Q: How does a small protein grip a site that combines greasy helical surfaces with a strand whose backbone needs hydrogen-bond partners? The target is an NAD(P)-binding protein from leotiomyceta.

Its sequence is: MPIYTASKHALVGLTRSLGPQFIKENITVNCICPAFVPTNLCPPHMLAKFPKEHITPMTTVLKAFNTFLADNTMTGEIVEVSLGHLFFRQVPEYPNESQRWIGEEAKEFWAQAYEEAPPAKNGV

The starting minibinder is: MREFVELLEKLAEEAARRRGRRILVIIVDDDEVAVIGDSESPKARRLLEAIREVAETLERLKEENR

Folding the sequences together gives this model.
Amino acid sequence: MPIYTASKHALVGLTRSLGPQFIKENITVNCICPAFVPTNLCPPHMLAKFPKEHITPMTTVLKAFNTFLADNTMTGEIVEVSLGHLFFRQVPEYPNESQRWIGEEAKEFWAQAYEEAPPAKNGV
Amino acid sequence: MREFVELLEKLAEEAARRRGRRILVIIVDDDEVAVIGDSESPKARRLLEAIREVAETLERLKEENR
Repeated sequence: MPIYTASKHALVGLTRSLGPQFIKENITVNCICPAFVPTNLCPPHMLAKFPKEHITPMTTVLKAFNTFLADNTMTGEIVEVSLGHLFFRQVPEYPNESQRWIGEEAKEFWAQAYEEAPPAKNGV
Repeated sequence: MREFVELLEKLAEEAARRRGRRILVIIVDDDEVAVIGDSESPKARRLLEAIREVAETLERLKEENR
């Protein structure tokens, strides 16, 4: 499902980029990406057939959520939740220092540029 | 998932009341997108609106594809 996959990547990107910025407003923003979790939307006959060794319990989703509740400094984090485990996903390594600077440090530069220019004229 | 989301929303609201810091948590599974938490911040509301538009688009496309 390409549209679902693209939307997931967009939401991950929004979380990572905007989450650290919302701390100034006393808000954290994080993302939980669960694997197969049995929900009320799963028909009972399909749930009974699903391989139990691949089911992610809802308690693992709750565990991830409670991690974010307990640590108010966590923001911009992506956690994949599978089979009782939490996997915090990191941004892949950059190919060189230029790309690292663009991805991590240029945001201070762009933030200042946007403050000095009307947003409608420059986009974003 | 709806009852579970409602539980998480209550937990987030209680934590915000008790600790004063709001949490927004986006849950992205294979069927839907859910957002836990709310905020009156204009920036946060724009983020929530963007997420909601993604969720609505996914739902519309799933209905079209059955």

A: The binder pairs its first strand with target T28, N30 and I32, and lays its helices against the neighbouring hydrophobic surfaces. None of these binders has been made or assayed, and all structures and outcomes are computed.

Q: What does R22Q+I51S do to the starting design?

A: Predicted binding is about unchanged. In the binder's loop, Q22 keeps the backbone hydrogen bonds to target N26 and T28, which need no arginine, and adds contact with I27. On the second helix, the smaller S51 largely lets go of target L11. The starting design remains the current lead.

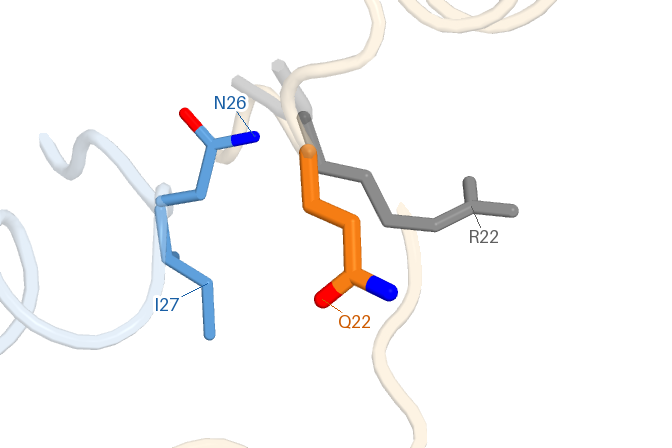
R22Q beside target N26 and I27, with the old side chain gray, the new one orange and target residues blue. Throughout, dashed lines are the polar contacts of just the one model drawn; the text follows the consensus of the predictions, so the two can differ.

Q: And V28S+D29G?

A: This candidate is predicted to be tolerated, but is not kept. On the strand, S28 gives up side-chain contacts with target K8, L11 and C31, while G29 only grazes target Y4 and P34. The backbone bond to target I32 survives, which may explain the tolerance.

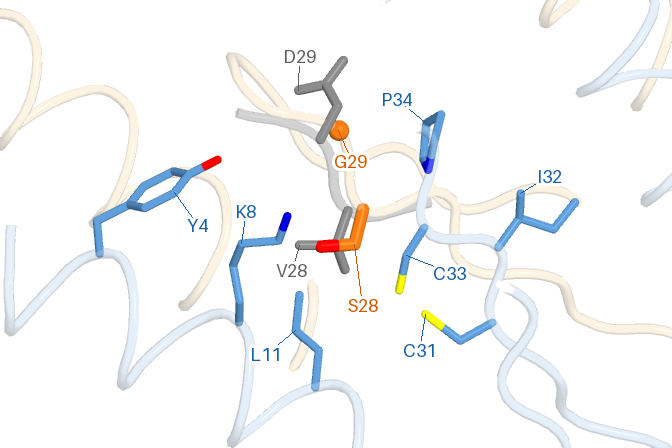
V28S+D29G near target Y4, K8, L11, I32 and P34.

Q: How does E32D+L47A fare?

A: It performs about the same in silico, so the current lead stands. Loop residue 32 loses only a marginal contact with target L41. On the second helix, A47 leaves target L14 and V29 but keeps F22 and meets L18, perhaps in compensation.

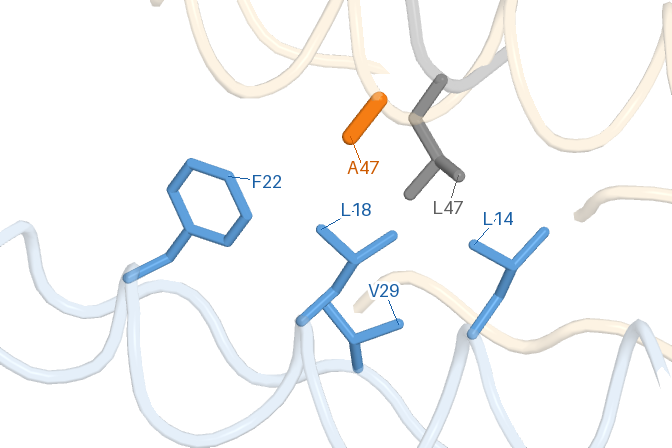
L47A among target L14, L18, F22 and V29.

Q: What about R21M?

A: Predicted affinity is lower. This loop arginine hydrogen-bonds to target N26 and the backbone of N72. Methionine still lies against both but makes neither bond, a plausible cost.

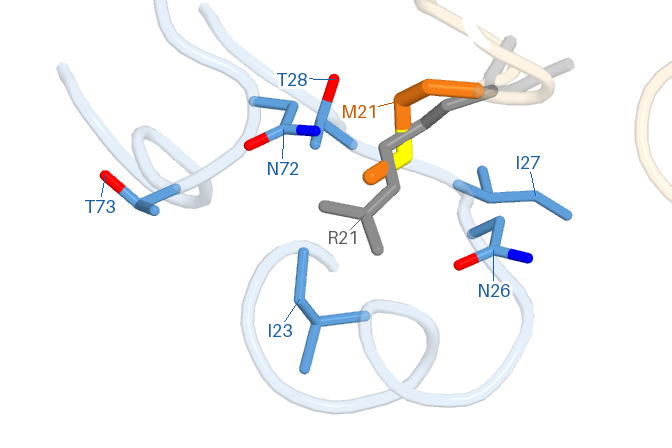
R21M beside target N26, I27, T28 and N72.

Q: And R21M+L24I?

A: The modelled interface improves, and this becomes the current lead. M21 touches only target N72, while I24 keeps the strand pairing and target V29 but loses I27. Since R21M alone underperforms, L24I appears to make the difference, at least alongside M21. The contacts do not clearly explain why, though beta-branched isoleucine generally suits strands.

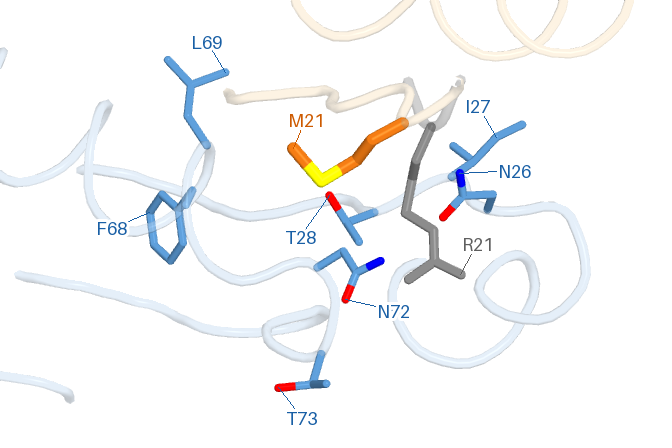
R21M near target N26, T28, L69 and N72.

Q: What comes of D30R+D31W?

A: Predicted binding is improved, and both substitutions are carried forward. Where binder D31 touches only target L41, tryptophan spreads across L41, C42 and P43, probably burying more of this nonpolar loop. R30 stays against target Y4 but loses the aspartate's hydrogen bond. This candidate cannot separate their contributions.

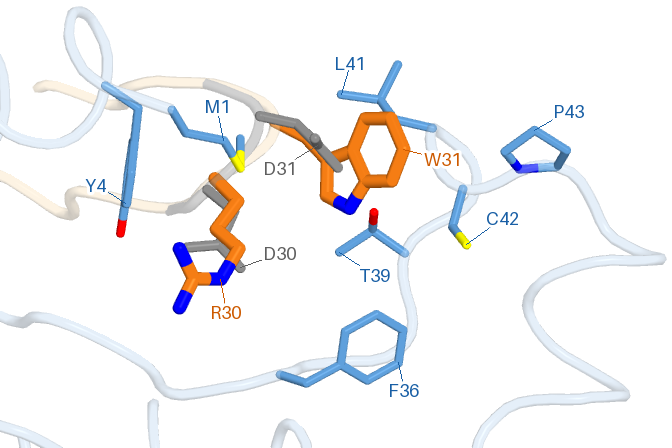
D30R+D31W with target Y4, L41, C42 and P43.

Q: How about L58E?

A: It is predicted to be damaging. This second-helix leucine rests on target S7 and L11; glutamate keeps S7 but trades L11 for I3. A charge probably sits poorly in such a nonpolar neighbourhood.

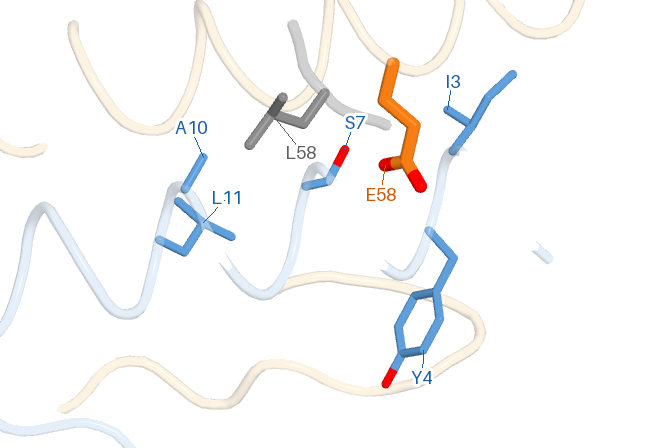
L58E beside target I3, S7 and L11.

Q: What does L8A+A12M do?

A: It underperforms in silico. Both first-helix positions face target F65: A8 still touches it, and M12 makes firmer contact with F65 and L69 than alanine does. These contacts do not explain the decline, though the lost leucine bulk or crowding by methionine might.

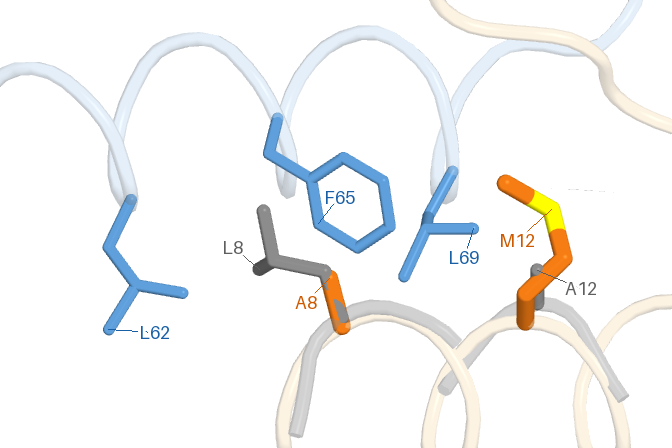
L8A+A12M facing target L62, F65 and L69.

Q: And F4Q+L58I?

A: Predicted binding is reduced. On the first helix, F4 spans target M58, V61 and L62, whereas polar glutamine reaches only M58. Binder I58 retains target S7 and L11. Losing the aromatic ring is the likelier cause, but neither substitution is isolated.

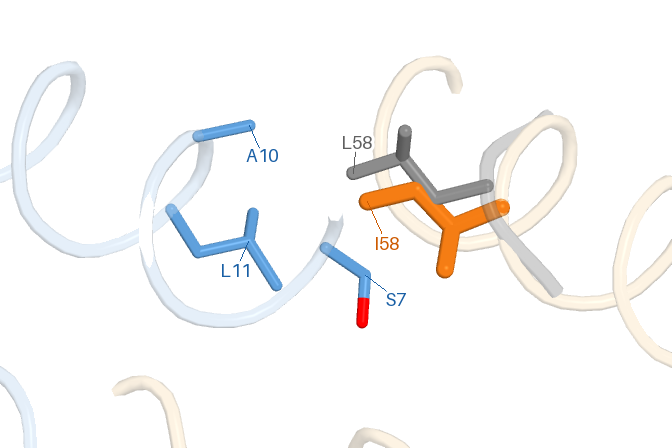
L58I beside target S7, A10 and L11.

Q: What happens with R22Q+V28E?

A: The modelled interface deteriorates sharply, and the binder shifts. Q22 loses the backbone bonds to target N26 and T28; E28 loses the one to target I32, along with contacts to K8 and L11. R22Q and a serine at 28 are each tolerated in earlier pairs, so suspicion falls on glutamate's length and charge.

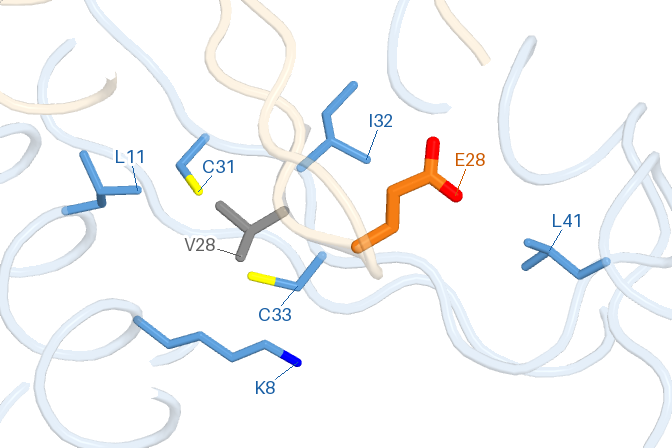
V28E among target K8, L11, C31 and I32.

Q: And V25F+V28Y?

A: Predicted affinity is much lower, with the binder displaced. F25 abandons target F65 for L11, L14, V29 and C31, and takes over the backbone bonds to N30 and I32, suggesting that the strand slips by a residue. Y28 moves from target K8, L11 and I32 to Y4 and P34. The rings may be too bulky for the original pairing.

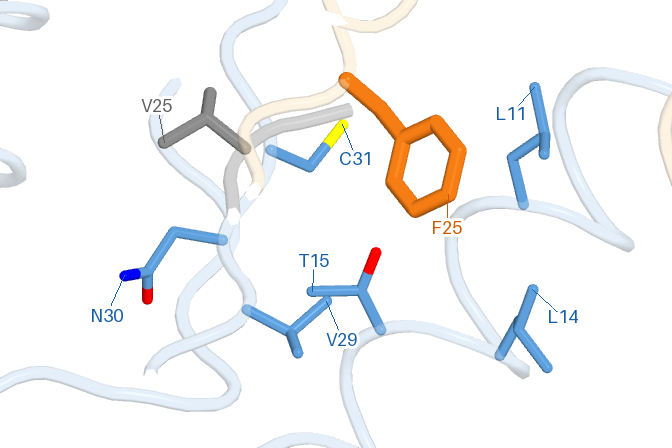
V25F near target L11, L14, V29 and C31, with the old binder laid onto the new pose.

Q: What about reverting with W31D?

A: The candidate underperforms in silico. Aspartate keeps target L41 but loses C42 and P43. Because binder R30 stays in place, this isolates a contribution from the tryptophan, probably through its broad ring.

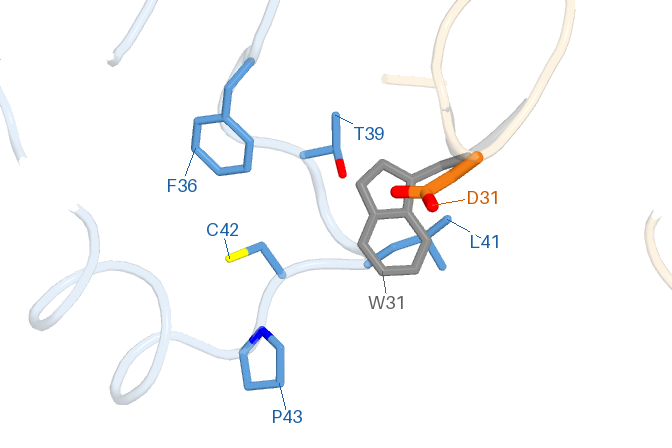
W31D beside target L41, C42 and P43.

Q: How does R22P fare?

A: It is predicted to be advantageous and joins the current lead. Proline has no backbone NH and loses the bond to target N26, but keeps the bond to T28 and contact with I27. Nearby, binder I24 gains target I27, and binder V25 gains target F68. Proline may steady the entry into the strand.

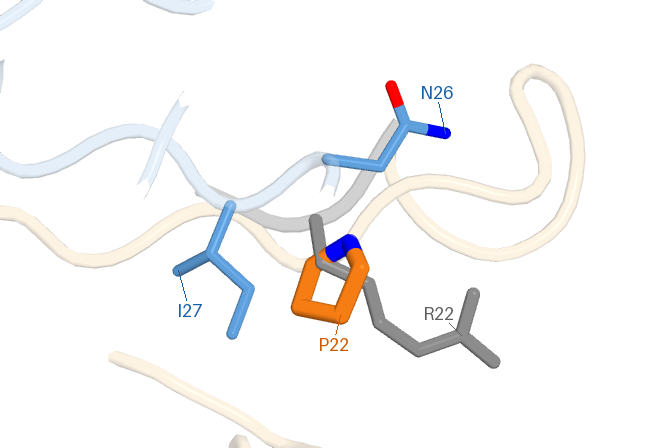
R22P beside target N26 and I27.

Q: And A12I+G20P?

A: Predicted binding is reduced. I12 touches target F65 just as alanine does, and loop position 20 has no lasting target contact either way. Farther off, binder W31 loses target P43. The local contacts offer no explanation, though proline could strain a turn that glycine accommodates.

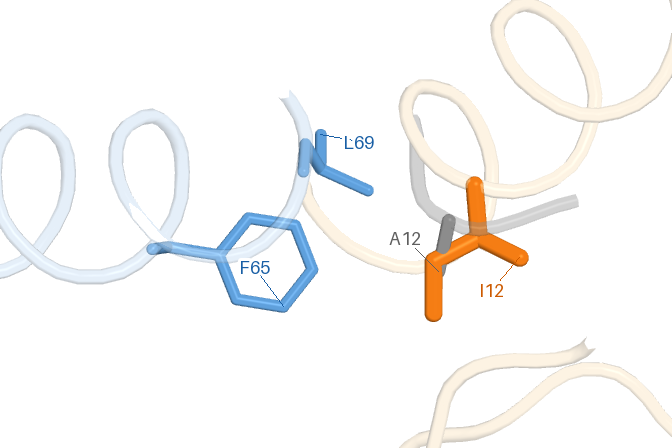
A12I facing target F65 and L69.

Q: What does M21L+E32K change?

A: It lowers predicted affinity, for reasons the contacts do not show. L21 still meets target N26 and N72, and K32 still meets target L41. Either the altered shape or the reversed charge could matter in these loops.

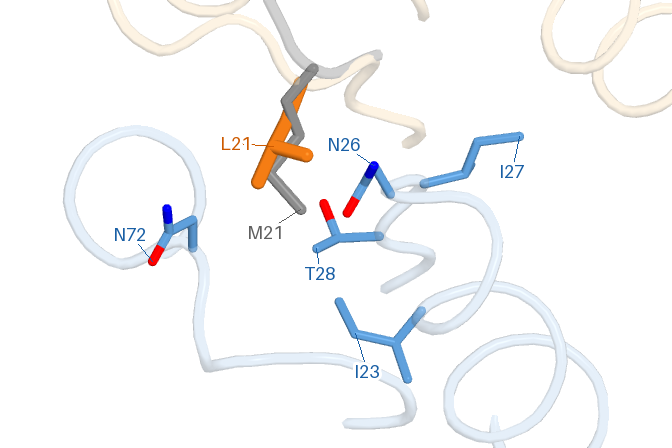
M21L near target N26, T28 and N72.

Q: And L58T?

A: The modelled interface deteriorates. The shorter threonine keeps target S7 but loses L11, as glutamate does here, suggesting that nonpolar reach toward L11 matters.

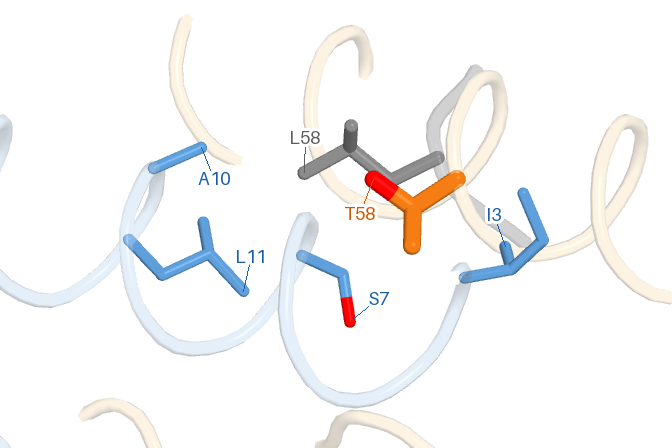
L58T beside target I3, S7, A10 and L11.

Q: Which design is best overall?

A: The one carrying R21M+R22P+L24I+D30R+D31W, which far outperforms the start in silico and has a confidently predicted interface.

Its sequence is: MREFVELLEKLAEEAARRRGMPIIVIIVDRWEVAVIGDSESPKARRLLEAIREVAETLERLKEENR

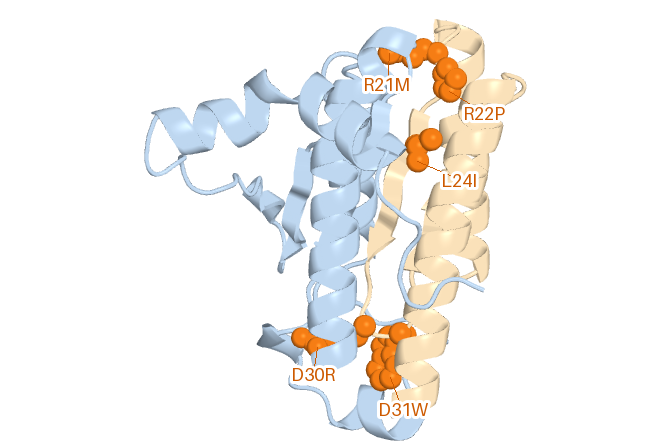
The final complex, with the target pale blue, the binder pale orange and side chains that differ from the start as orange spheres.

Q: So what does this target want from a binder?

A: The predictions favor a strand paired with target T28, N30 and I32, entered through binder P22 and lined with compact, branched side chains: I24, V25 and V28. They favor tryptophan at binder position 31 over target L41, C42 and P43, and leucine at binder position 58 reaching target L11. Less certainly, because the evidence comes from paired substitutions, they favor keeping the large hydrophobic binder residues F4 and L8 against the target helix bearing M58 and F65. Binder M21 and R30 are carried along without evidence that either helps alone.

The predictions disfavor aspartate at binder position 31 and glutamate or threonine at 58. Above all, they argue against disturbing the strand pairing: the largest losses come from candidates with glutamate at 28 or aromatic rings at both 25 and 28.